# Reshaping a minibinder for a putative gamma-glutamylcyclotransferase

Let's begin with the surface our binder covers. The target, a putative gamma-glutamylcyclotransferase, offers aliphatic and aromatic side chains on its strands and neighbouring helices, with glutamates and polar loops around them. Against this surface lies a helical minibinder of 67 residues.

Here is the target: MEQLFSYGTLRSKEVQMRLFNKTLTSTPDQLLGYKLKSLKIEEEFGMADYVVVVPSDNHEDTIHGVVFNVTTEDLAKVDLFESNAYRRVSVKLNSGITAWVYMES

And here is the starting binder: RRFLRGAKTRKERKRRINFYAKRLLLLGQVEEFEKFAGIDTDALSDEELSRLLAEAYDAARAAKEAQ

Folding the sequences together gives this model.
């Protein structure tokens, strides 16, 4: 089993069902020393928010998210889901666990 | 067309492609999503990618109307 930290759309049960054919259990956690940068994307029906994880100069900056307990097969599907913009890196979360997080390549 | 409008850097371009590909999955268009998940987007021009995205969303709309 692997640990995956998510702050985005993967938390949607609908996305989980379509990607994994199951829902995942999650536990709240935090990633320290990073921050979310919000960007606007023009879409067909207006503007949408898109967030990216960036390192922060302030080690007290925190991203709040959840940890999924996932199989290696599930993780391969998340690689596919993130493949155009992100690659996964290993980080230590505020709880002390080591988890994967997707960051811009 | 509008999918890559305003994407001035390679990173912004990739963010947009990822956003629209994931949205296809959220709209229930798994087949269309999978097409984009396997593409080397660095090998295609903005015009080519915009056309592919437009085609995918047109297909998604047509499939929904057929239901």
């Amino acid at each position: 089993m692997e640990q995956l930290f998510s702050y985005g759309t993967l938390r949607s049960k609908e996305v989980q069902m379509r990607l994994f054919n199951k829902t995942l259990t999650s536990t709240p956690d935090q990633l320290l020393g990073y921050k979310l940068k919000s960007l606007k994307i023009e879409e067909e029906f207006g503007m949408a928010d898109y967030v990216v994880v960036v390192p922060s100069d302030n080690h007290e900056d925190t991203i709040h998210g959840v940890v999924f307990n996932v199989t290696t097969e599930d993780l391969a599907k998340v690689d596919l889901f993130e493949s155009n913009a992100y690659r996964r890196v290993s980080v230590k979360l505020n709880s002390g666990i080591t988890a994967w997080v997707y960051m811009e390549s | 067309r509008r999918f890559l409008r305003g994407a001035k850097t390679r990173k912004e371009r990739k963010r947009r492609i990822n956003f629209y590909a994931k949205r296809l999955l959220l709209l229930g268009q798994v087949e269309e999503f999978e097409k984009f998940a396997g593409i080397d987007t660095d090998a295609l021009s903005d015009e080519e990618l915009s056309r592919l995205l437009a085609e995918a969303y047109d297909a998604a709309r047509a499939a929904k109307e057929a239901q």

All the structures and binding effects we discuss are predicted by computation, and none has been measured. At each step, a script changes the best design so far, which we call the parent.

## 1. L26->P

From what the model says, L26->P, in the binder's first helix, likely has little effect on binding. The leucine rests against target V15, and its backbone hydrogen-bonds to target R18. Proline only grazes those two residues and target E14, which suggests that the leucine's contacts contribute little here. We keep the parent.

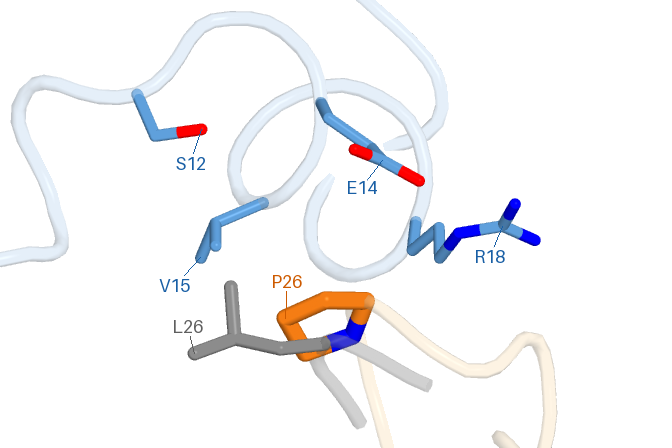
L26->P is shown with the old side chain in gray, the new one in orange, and target S12, E14, V15 and R18 in blue. The close-ups each come from a single predicted structure, whose polar contacts are dashed; the text follows the consensus of the predictions, so the two can differ.

## 2. F33->E

For the F33->E variant, changed in the second helix, predicted affinity falls. The phenylalanine lies against target F81, whereas the glutamate cannot be placed reliably. A charged group is probably a poor substitute for a ring beside this hydrophobic patch, and F33 stays.

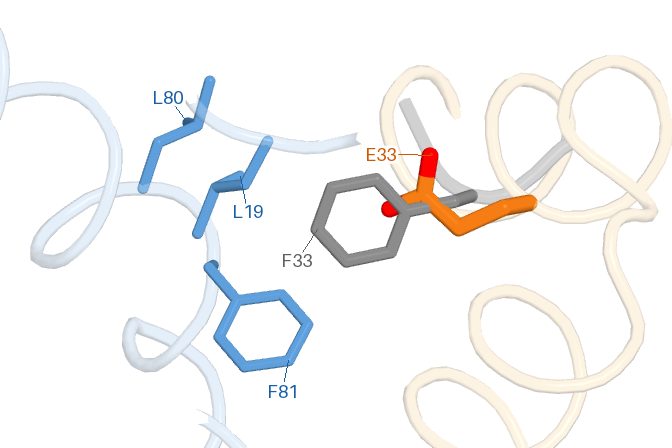
F33->E is shown with target L19, L80 and F81.

## 3. G38->R

Carrying G38->R in its second helix, the binder is predicted to bind far better than the parent. Glycine makes no lasting contact, while arginine leans on target L80. Binder F33 now reaches L80 too, although binder L26 loses its backbone hydrogen bond to target R18.

Glycine is unusually flexible, so replacing it may steady the helix, and the gain need not depend on arginine itself. This design becomes the parent.

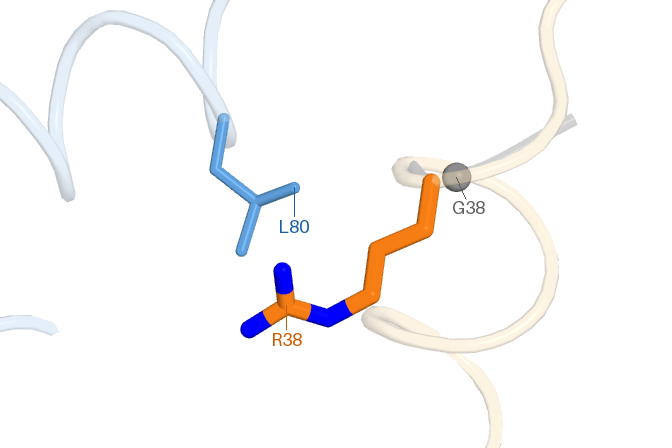
G38->R is shown beside target L80.

## 4. K22->L and K64->Q

Our prediction for K22->L in the first helix, with K64->Q in the third, is a large decline in affinity. Leucine keeps the contact with target F81 but cannot form the lysine's salt bridge to target E82. Position 64 meets target F45 either way.

Elsewhere, binder N18 gains hydrogen bonds to target E82 and S83. However, binder F33 leaves target L19, and the backbones of binder F36 and A37 lose their bonds to target N84 and S83. The missing salt bridge is a plausible cause, though we cannot separate the two changes. Neither is kept.

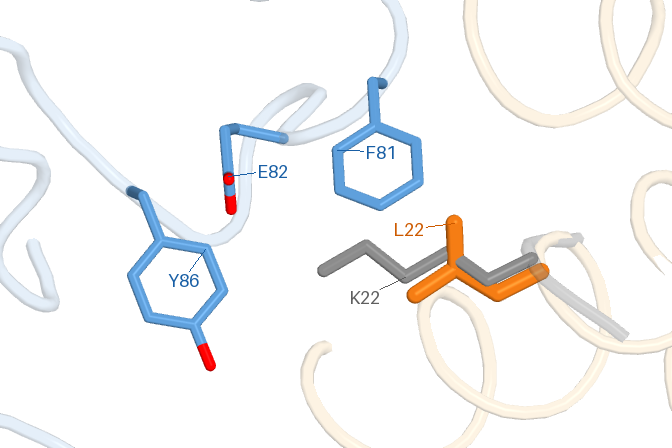
K22->L is shown with target F81, E82 and Y86.

## 5. L26->E

The model says that L26->E likely enhances binding. This first-helix position gives up its packing against target V15 and regains the backbone hydrogen bond to target R18. An acidic side chain may suit the neighbourhood of that arginine, although no salt bridge appears and a backbone bond does not require glutamate. We carry E26 forward alongside R38.

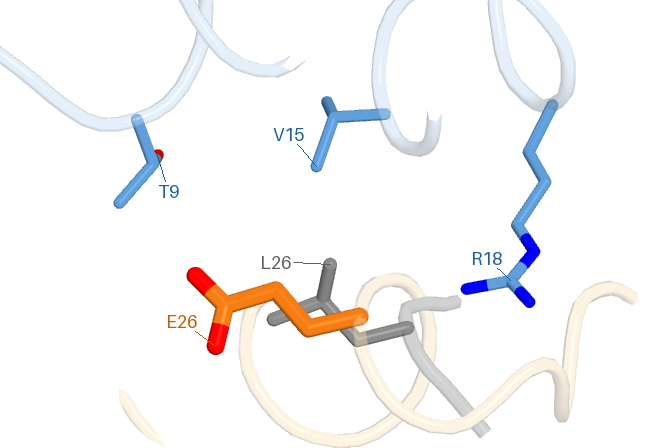
L26->E is shown with target T9, V15 and R18.

## 6. K11->E and F19->D

With K11->E and F19->D, both in the first helix, computed affinity falls sharply. Binder K11 forms a salt bridge with target E104, and reversing its charge leaves it without a stable partner. Binder F19 spreads across target I41, A48 and Y50, of which aspartate retains only Y50.

New contacts from binder R15 to target A85 and from binder E26 to target T9 apparently fail to compensate. Either the lost charge pair or the lost hydrophobic cover could be responsible, and we discard both changes.

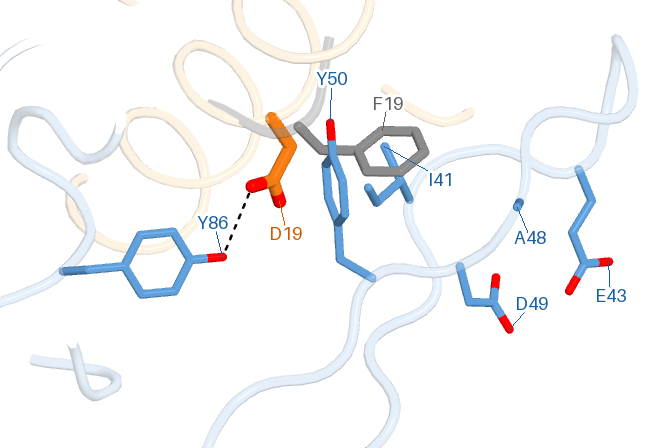
F19->D is shown with target residues including I41, A48 and Y50.

## 7. F19->Y

Carrying F19->Y, the binder is expected to bind much like the parent. Tyrosine covers the same target residues, I41, A48 and Y50. The ring seems to do the work in both cases, with no clear benefit from the hydroxyl, so the parent stands.

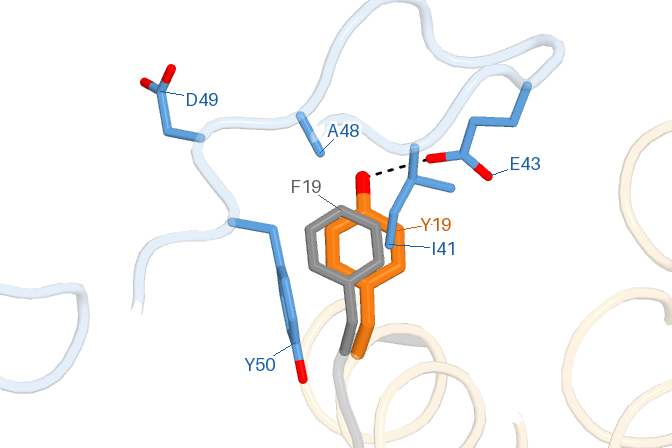
F19->Y is shown with target I41, E43, A48, D49 and Y50.

## 8. R15->K

For R15->K, in the first helix, the prediction is no real departure from the parent's affinity. Both side chains touch target Y50 and form a salt bridge with target E104. Lysine trades target L39 for A85, and its backbone gains a hydrogen bond to Y50. Preserving the charge pair may be why little changes. We stay with the parent.

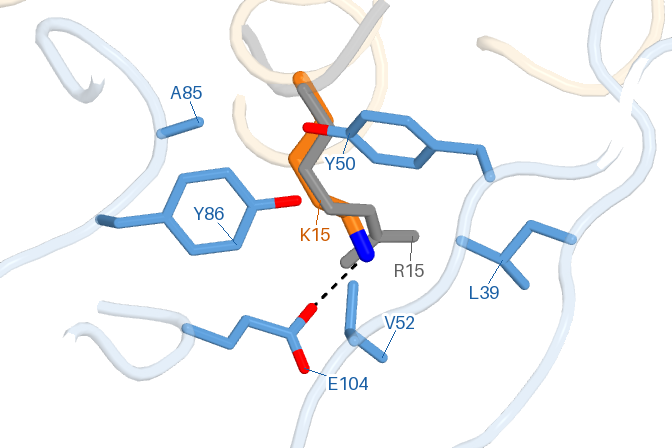
R15->K is shown with target residues including L39, Y50, A85 and E104.

## 9. R16->M and R38->S

According to the model, R16->M and R38->S together likely leave binding about where it is. In the first helix, methionine lies against target I41 just as arginine does. In the second, serine only brushes target L80.

Notice that weakening the L80 contact carries no evident cost. That fits the idea that step 3 owes something to removing glycine, though the methionine could be masking a loss. Neither change is adopted.

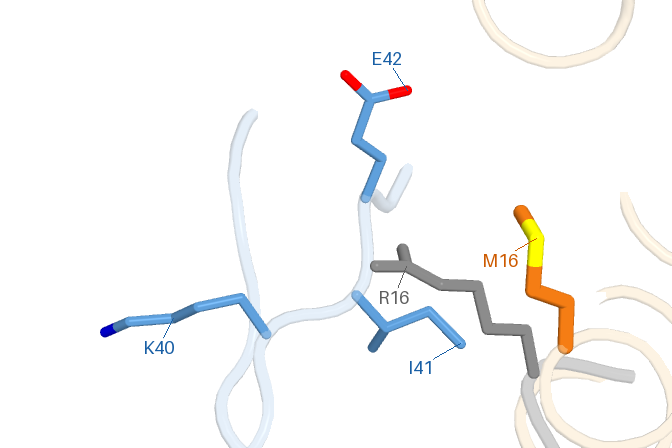
R16->M is shown with target K40, I41 and E42.

## 10. E65->A

For the E65->A variant, modelled affinity stays level. Neither side chain at this third-helix position holds a contact with the target, so there is presumably little to gain or lose. The parent is unchanged.

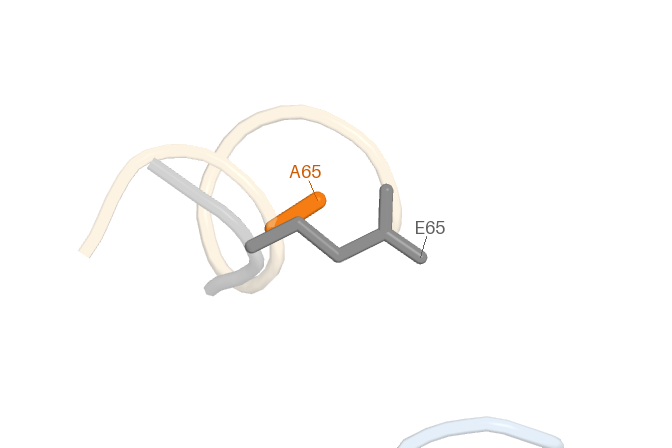
E65->A is shown with no target residue near enough to draw.

## 11. K22->E and E26->R

Carrying K22->E and E26->R in the first helix, the binder is predicted to bind far worse. Position 22 still touches target F81, but it now puts a negative charge beside target E82, its former salt-bridge partner. Arginine at 26 keeps the backbone bond to target R18 and adds contact with target T9. Meanwhile, binder N18 loses its hydrogen bond to the backbone of target F81, and binder K64 leaves target F45.

As in step 4, a large drop accompanies the removal of K22. That points to the salt bridge, although neither step isolates it, and placing an arginine near target R18 may also hurt. We drop both changes.

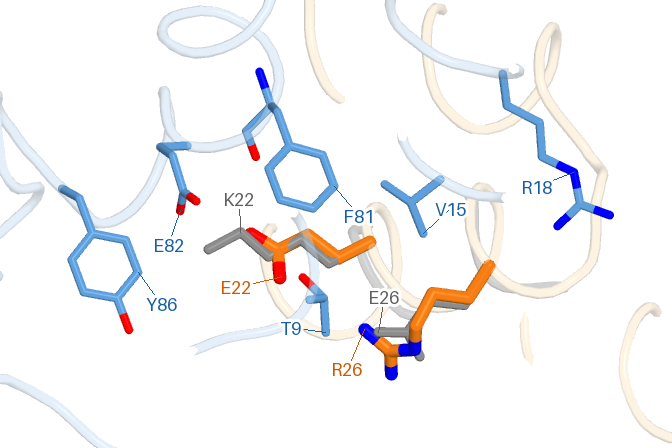
K22->E and E26->R are shown with target residues including T9, R18, F81 and E82.

## 12. L27->I

The computed verdict on L27->I is affinity on a par with the parent's. Both of these similar hydrophobic side chains only skim target R18 from the first helix, which probably explains the indifference. We retain leucine.

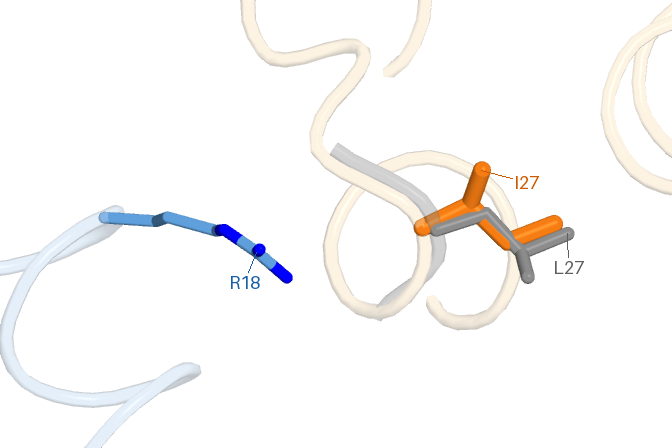
L27->I is shown beside target R18.

## 13. R15->K and F19->Y

From what the model says, R15->K and F19->Y together likely enhance binding. Lysine keeps the salt bridge to target E104 and the packing against target Y50, exchanges target L39 for Y86, and adds a backbone hydrogen bond to Y50. Tyrosine still covers target I41, A48 and Y50, and binder E26 picks up target T9.

Remember that each change alone is about neutral. The two sit a helical turn apart and share target Y50, so they may settle better as a pair, though the contacts do not fully explain the gain. Both join the parent.

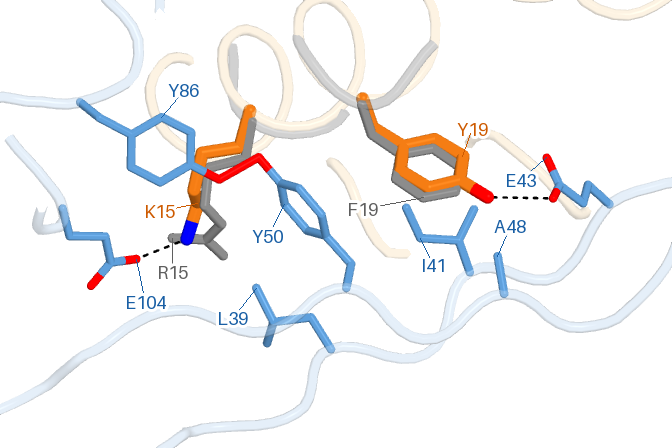
R15->K and F19->Y are shown with target residues including I41, A48, Y50, Y86 and E104.

## 14. A7->V and L27->I

With A7->V in a loop and L27->I in the first helix, predicted affinity holds level. Position 7 has no persistent target contact before or after, and position 27 stays at the fringe of target R18. Elsewhere, binder R2 meets target E44 and binder D40 hydrogen-bonds to target N84, while binder L25 and E26 let go of target L19 and T9. These shifts may offset one another, and we keep the parent.

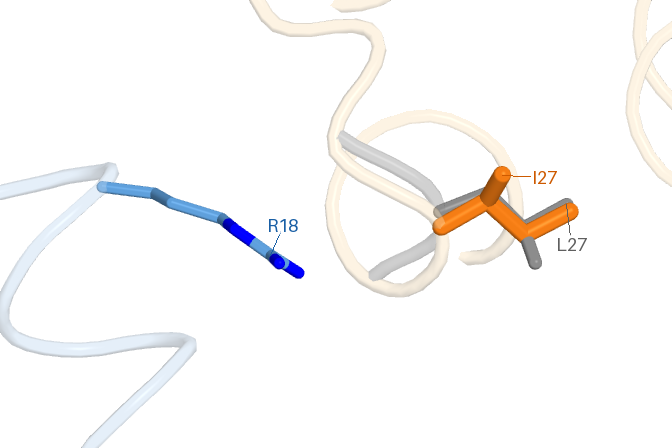
L27->I is shown near target R18.

## 15. L27->I and E65->A

Carrying L27->I and E65->A, the binder is expected to bind like the parent. Position 27 still just grazes target R18, and position 65 remains without a steady partner. Pairing these individually neutral, peripheral changes brings no evident benefit, and neither is carried forward.

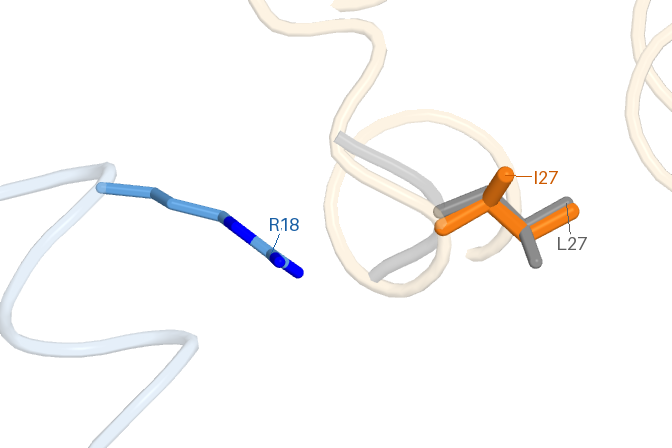
L27->I is shown with target R18.

## 16. K15->F and D40->V

The prediction for K15->F in the first helix, with D40->V in a loop, is a steep decline in affinity. In the parent, K15 engages target Y50, Y86 and E104, while D40 lightly touches target N84. Neither replacement can be positioned with confidence. Phenylalanine cannot form the salt bridge to E104, which makes it the likelier culprit, but the valine may contribute. Both are discarded.

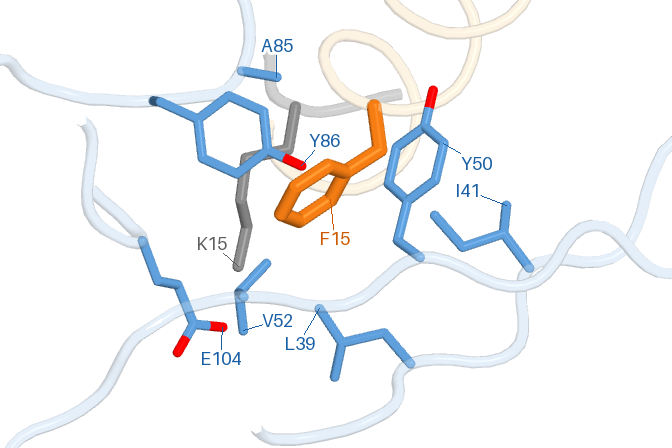
K15->F is shown with target residues including L39, Y50, Y86 and E104.

## What this target wants

The best design overall comes from step 13. It carries R15->K, F19->Y, L26->E and G38->R, has a confidently modelled interface, and is predicted to bind far better than the start.

Here is its sequence: RRFLRGAKTRKERKKRINYYAKRLLELGQVEEFEKFARIDTDALSDEELSRLLAEAYDAARAAKEAQ

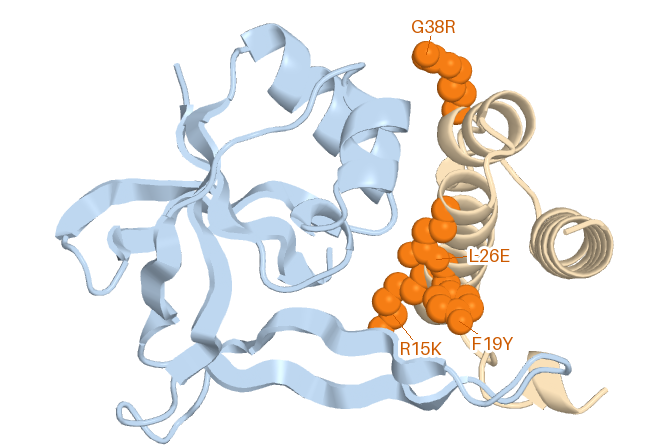
The whole final complex is shown with the target in pale blue, the binder in pale orange, and side chains that differ from the start as orange spheres.

Along the binder's first helix, the predictions favor positive side chains at 15 and 22, facing target E104 and E82, and an aromatic ring at 19 over target I41, A48 and Y50. Lysine at 15 and tyrosine at 19 do best together. Binder N18, which is never varied, supplies hydrogen bonds to target F81, E82 and S83, and glutamate is favored at 26, near target R18.

On the second helix, they favor a hydrophobic ring at 33 against target L19, L80 and F81. At 38, arginine does far better than glycine, though serine may also serve.

What should we avoid? The predictions disfavor an acid at 33. From paired changes only, they also argue against acids at 11, 19 and 22, and against hydrophobic replacements for the lysines at 15 and 22. The changes tried at 7, 27 and 65 offer little, so the modelled priority is to cover the target's hydrophobic patches and meet the glutamates beside them with positive charge.